Biochemist: The target is an HxlR family transcriptional regulator from Euryarchaeota.

Target sequence: MKNHCKDACLCPITGIIDVVAKKWSVCIVSLLGSYECMRFNEIKRELTGISPKSLSDRLRELHREGLIHKKVYAEVPLRVEYSLTEDGRCLFEALKPLMEWVTERRSTT

Starting binder: SSEEELKEEIEEGIKSLAKKYGVERVKKNLRFYMVALMSLYEIMENPKEAKKLQKKIKKMSDEELEKEFEKIIN

The predicted pose of the binder on its target:
Amino acid sequence: MKNHCKDACLCPITGIIDVVAKKWSVCIVSLLGSYECMRFNEIKRELTGISPKSLSDRLRELHREGLIHKKVYAEVPLRVEYSLTEDGRCLFEALKPLMEWVTERRSTT
Amino acid sequence: SSEEELKEEIEEGIKSLAKKYGVERVKKNLRFYMVALMSLYEIMENPKEAKKLQKKIKKMSDEELEKEFEKIIN
Repeated sequence: MKNHCKDACLCPITGIIDVVAKKWSVCIVSLLGSYECMRFNEIKRELTGISPKSLSDRLRELHREGLIHKKVYAEVPLRVEYSLTEDGRCLFEALKPLMEWVTERRSTT
Repeated sequence: SSEEELKEEIEEGIKSLAKKYGVERVKKNLRFYMVALMSLYEIMENPKEAKKLQKKIKKMSDEELEKEFEKIIN
């Protein structure tokens, strides 16, 4: 029986506050939750204004924290894709009600 | 001021979450909810003010944060 993180969205990871304090990290998690997986340039294109260095740094941090997978496919040219881990999916689910709140407030004003 | 307006929006968001998910659940993870909500507002409208408030929340003790929460729900 599969566990899901519905009530486990009360994230126990001590570093999670530092992760969600960075808007680009929140943006990346939101994109990967919506699109299943993405390449570096696809993520960059969706995040208007992010520098390649900032994106690289945020992806490295998210990978180090165990929130995203980095999948490397042995192709020519080399293909790299990013996707959420199970913990990353739990973070995305914890963010969804907050995103809904903010979106709903903008819609009703 | 725009910082005060953002603070009020964040407080209303916390109040709404507490109503929907229960006060104790929100209280247990209050710092997460406040910081994440501020990042979402930074993405959408108020980056400078959101960053300033995030710094304040990150430095608050758990006791100070709990006191602020009680003000919000009362």

Structural biologist: All structures and binding effects here come from a model that predicts and scores interfaces, not from measurement.

Biochemist: What happens in the first trial, with binder substitutions N29F, R31Y, I43Y and Q54G?

Structural biologist: Together they are predicted to weaken binding greatly. Originally, binder Arg31 meets target Ile17, binder Ile43 meets target Lys23, Val26 and Cys27, and binder Gln54 meets target Ala21. The variant cannot be placed reliably, and no single substitution can be blamed.

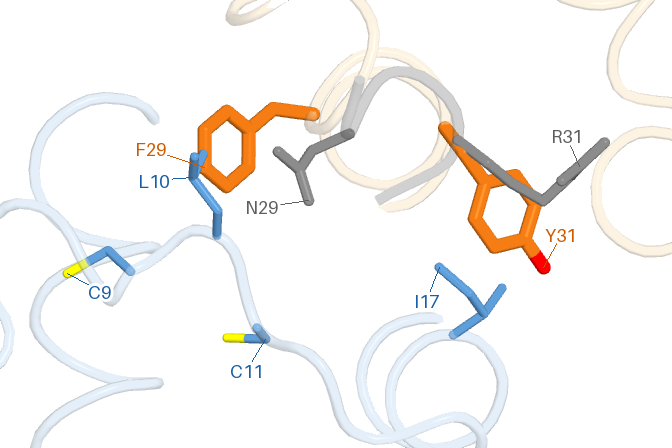
N29F and R31Y overlaid on the earlier pose, with old side chains gray, new ones orange, and target Cys9, Leu10, Cys11 and Ile17 blue. The close-ups each come from a single predicted structure, whose polar contacts are dashed; a bond that most other predictions lack is treated as absent in the text.

Biochemist: And I43T, in helix 2?

Structural biologist: The modelled interaction gets stronger, making this the running best. Threonine keeps the contact with target Cys27, rests against target Trp24 and hydrogen-bonds to its backbone. A small polar side chain probably suits this spot because it offers a bond that isoleucine cannot.

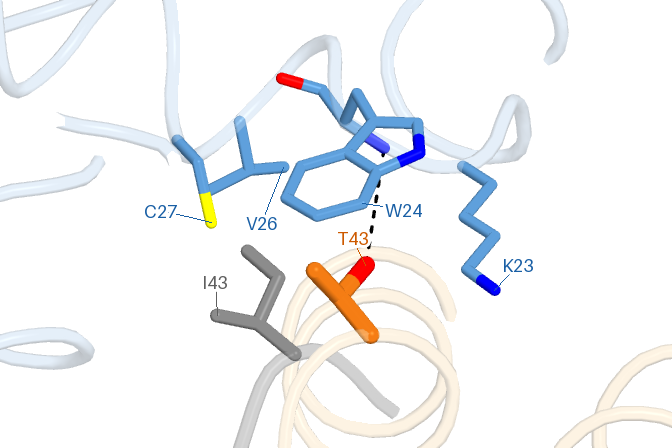
I43T beside target Lys23, Trp24, Val26 and Cys27.

Biochemist: What does K28R do?

Structural biologist: The score is about level, so lysine stays. This helix 2 lysine has no consistent partner, and arginine only grazes target Asp7.

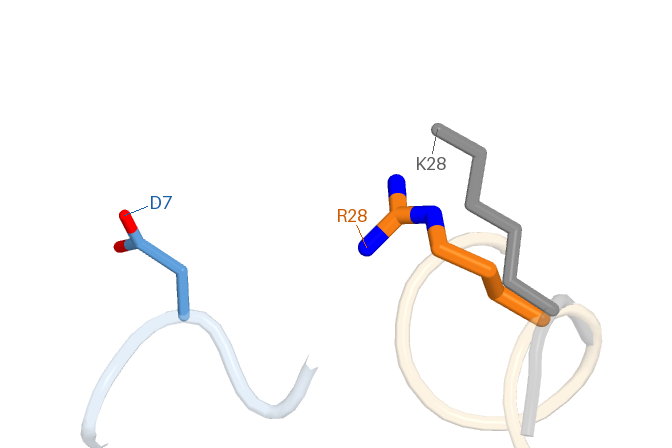
K28R near target Asp7.

Biochemist: How about Q54Y, in helix 3?

Structural biologist: It is predicted to impair binding. Tyrosine still lies against target Ala21, but trades glutamine's hydrogen bond to that backbone for one to target Asp18. Helix 2 also loses contacts with target Leu10, Val20 and Lys23, suggesting that the bulky ring shifts the fit.

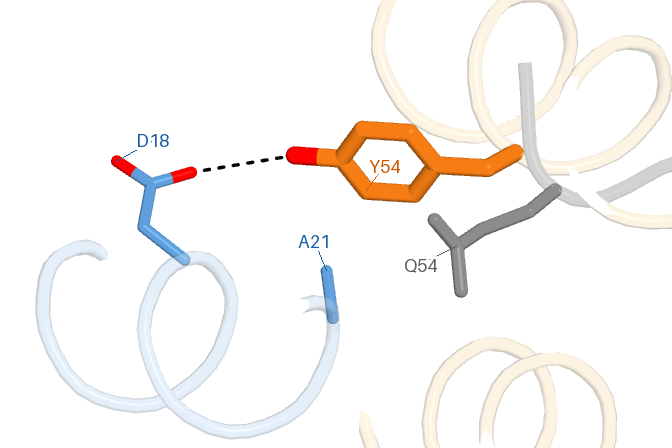
Q54Y with target Asp18 and Ala21.

Biochemist: And F32D, in helix 2?

Structural biologist: It is far inferior by the score, with no dependable pose. Phenylalanine sits in a hydrophobic patch that includes target Val20, Leu91, Ala94 and Leu95. Aspartate would remove that packing and bury a charge, probably at great cost.

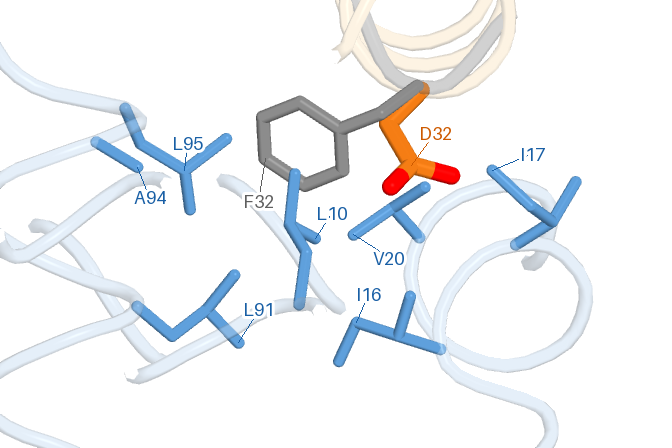
F32D overlaid on the earlier pose, among target Ile16, Val20, Leu91, Ala94 and Leu95.

Biochemist: What about G13A, in helix 1?

Structural biologist: This is predicted to strengthen binding and joins the running best. Glycine hardly reaches target Trp101, whereas alanine sets a methyl group against it. Alanine also favors helices, which may contribute.

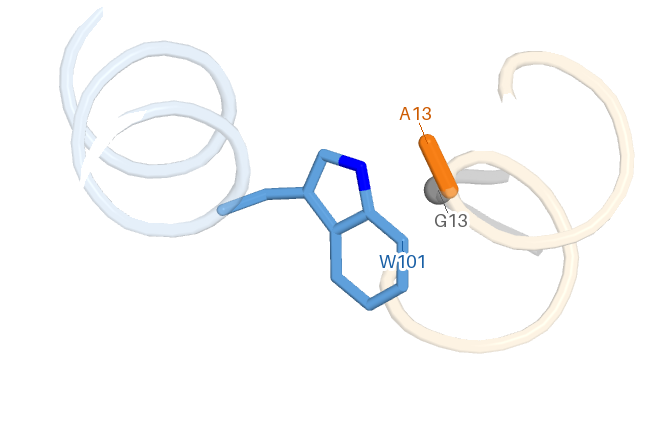
G13A beside target Trp101.

Biochemist: How do E8K, Y33N, V35I and Q54I fare together?

Structural biologist: The combination is superior by the score, and all four carry forward. Binder position 33 exchanges packing against target Leu98 for a hydrogen bond to the backbone of target Cys9. Binder Ile35 covers target Val20 and Ala21, binder Ile54 also meets that alanine, and binder position 8 stays unengaged. More hydrophobic cover might help, but no substitution is isolated.

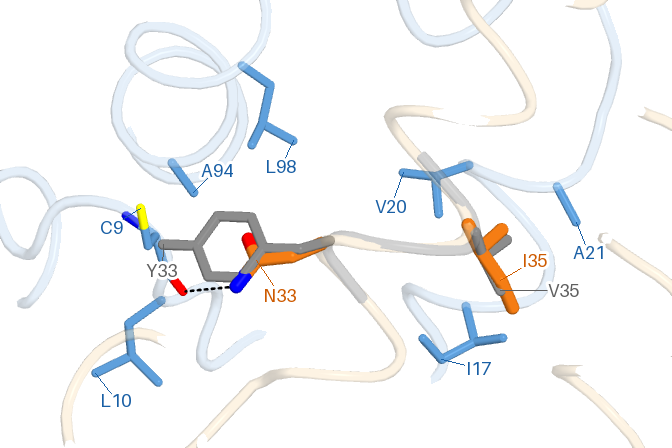
V35I and Y33N with target Cys9, Ile17, Val20, Ala21 and Leu98.

Biochemist: And N46Y, in the loop after helix 2?

Structural biologist: It is predicted to improve binding and is kept. Neither side chain holds a lasting contact with the target, so the contacts don't explain the gain.

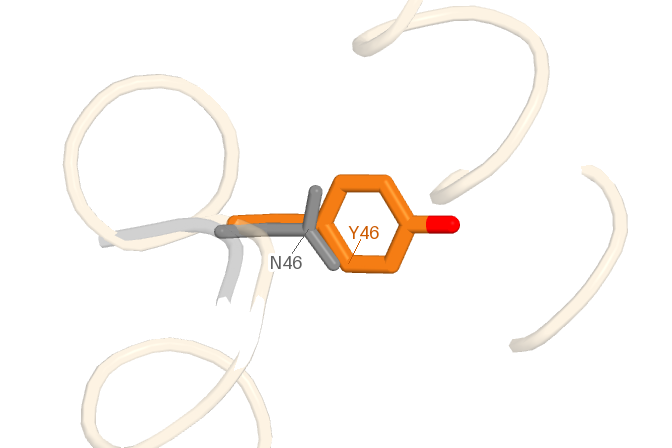
N46Y, with no target residue close enough to draw.

Biochemist: What comes of N33A?

Structural biologist: Predicted binding is essentially unchanged, so asparagine remains. In the running best it now leans on target Leu98, which alanine only brushes. That contact seems dispensable.

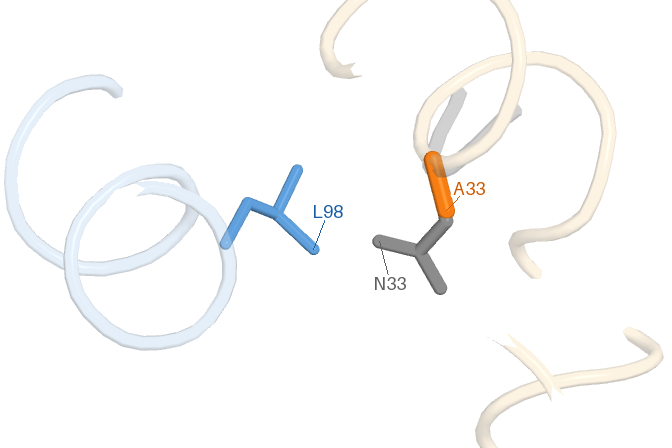
N33A near target Leu98.

Biochemist: And L37M, further along helix 2?

Structural biologist: The two score about the same, and leucine stays. Methionine reaches beyond target Leu98 to Trp101 and Val102, but binder Asn33 and Leu40 lose contacts, perhaps offsetting the gain.

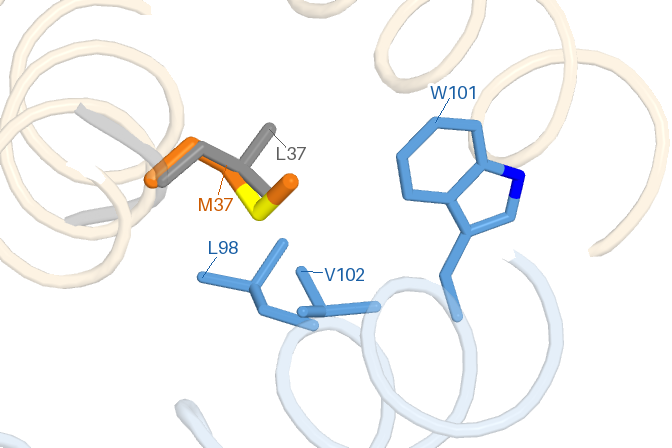
L37M with target Leu98, Trp101 and Val102.

Biochemist: What about E12L, F32Y, S39D and E42I together?

Structural biologist: The modelled interaction gets much weaker, leaving no trustworthy pose. Binder Tyr32 would bring a hydroxyl into the hydrophobic patch, and binder Asp39 would put a charge where serine hydrogen-bonds to the backbone of target Val20. Either could hurt, but this trial cannot separate the four.

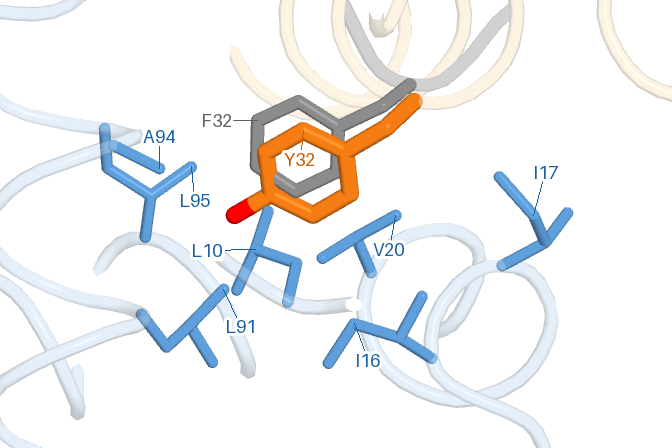
F32Y overlaid on the earlier pose, among target Val20, Leu91, Ala94 and Leu95.

Biochemist: How does L40H do?

Structural biologist: It is predicted to impair binding severely, and the binder's placement becomes uncertain. This helix 2 leucine nestles against target Val26 and Met99, nonpolar surroundings that probably accommodate a polar ring poorly.

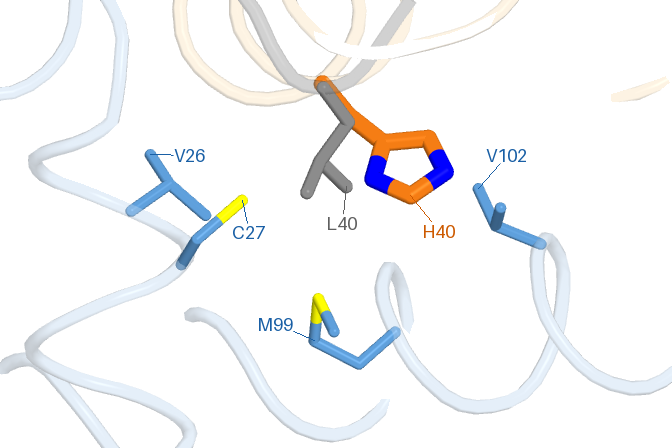
L40H overlaid on the earlier pose, near target Val26, Cys27, Met99 and Val102.

Biochemist: And E42L?

Structural biologist: The score hardly moves, so glutamate is retained. Both side chains lie along target Lys23, suggesting that this helix 2 position doesn't need its negative charge.

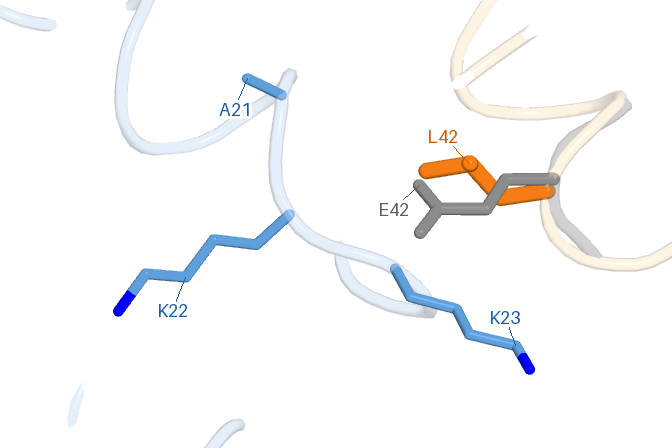
E42L beside target Ala21, Lys22 and Lys23.

Biochemist: What happens next door, with Y41K?

Structural biologist: By the score it is far inferior. Tyrosine only skims target Trp101, and lysine finds no stable partner. However, binder Glu9 and Glu45 lose their salt bridges to target Arg105 and Arg106, though binder Glu12 gains one to Arg105. The added positive charge may disturb this network.

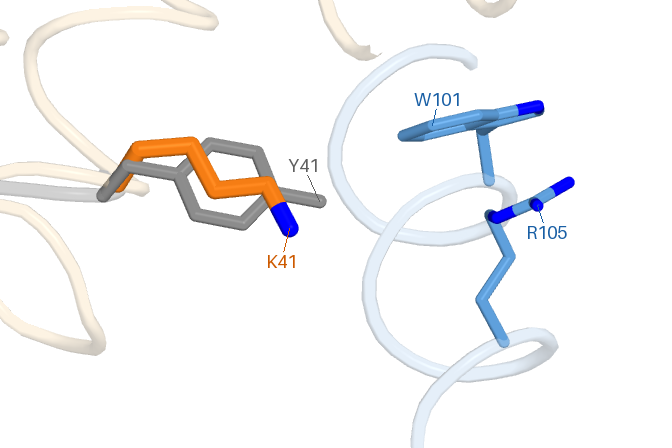
Y41K with target Trp101 and Arg105.

Biochemist: And E9Y, in helix 1?

Structural biologist: That is predicted to weaken binding sharply, and no reliable pose emerges. Neutral tyrosine cannot replace glutamate's salt bridge with target Arg105, which suggests the pairing matters.

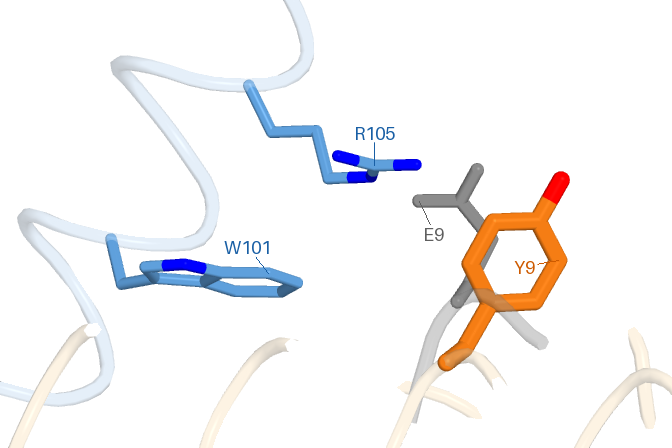
E9Y near target Trp101 and Arg105.

Biochemist: What about R25K, N33I, E42D and M44E?

Structural biologist: The modelled interaction gets far weaker. In the binder's loop, Met44 lies against target Val102 and Arg106, and glutamate loses both. Binder Asp42 still meets target Lys23, while binder Lys25 and Ile33 make only glancing contacts. Losing methionine is a plausible cause, though it isn't tested alone.

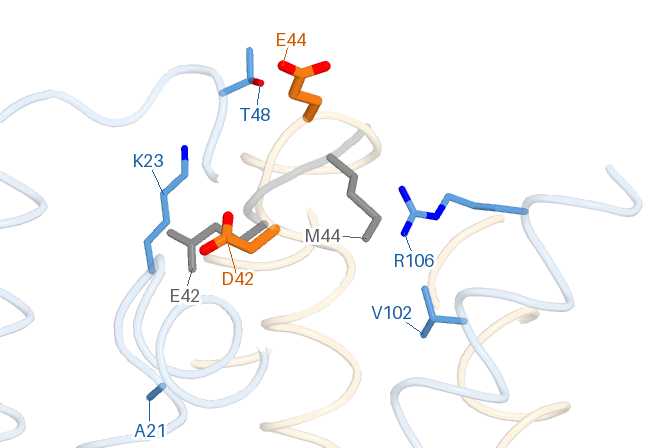
E42D and M44E with target Lys23, Val102 and Arg106.

Biochemist: Which design is best overall?

Structural biologist: The one carrying E8K, G13A, Y33N, V35I, I43T, N46Y and Q54I. It is far superior to the start by the score, with a confidently predicted interface.

Final binder: SSEEELKKEIEEAIKSLAKKYGVERVKKNLRFNMIALMSLYETMEYPKEAKKLIKKIKKMSDEELEKEFEKIIN

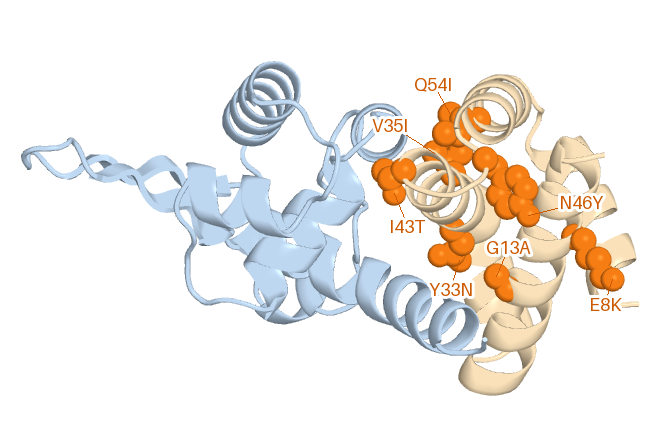
The final complex, with the target pale blue, the binder pale orange and substituted side chains as orange spheres.

Biochemist: So what does this target want from a binder?

Structural biologist: The predictions favor a hydrophobic core on helix 2, with binder Phe32 against target Val20, Leu91, Ala94 and Leu95, and binder Leu40 against target Val26 and Met99. They favor small side chains where these fit closely: binder Ala13 on target Trp101, and binder Thr43 beside target Trp24.

Around that core, binder Glu9 pairs with target Arg105. Binder Glu45 and Lys58 pair with target Arg106 and Asp18, though neither is varied. Binder Tyr41 and Tyr46 are favored despite little direct contact, while support for binder Ile35, Ser39, Met44 and Ile54 comes only from combined substitutions.

Binder positions 28, 33, 37 and 42 tolerate the single substitutions tried. The predictions argue against charged or polar replacements at 32 and 40, lysine at 41, tyrosine at 54, and losing the acid at 9.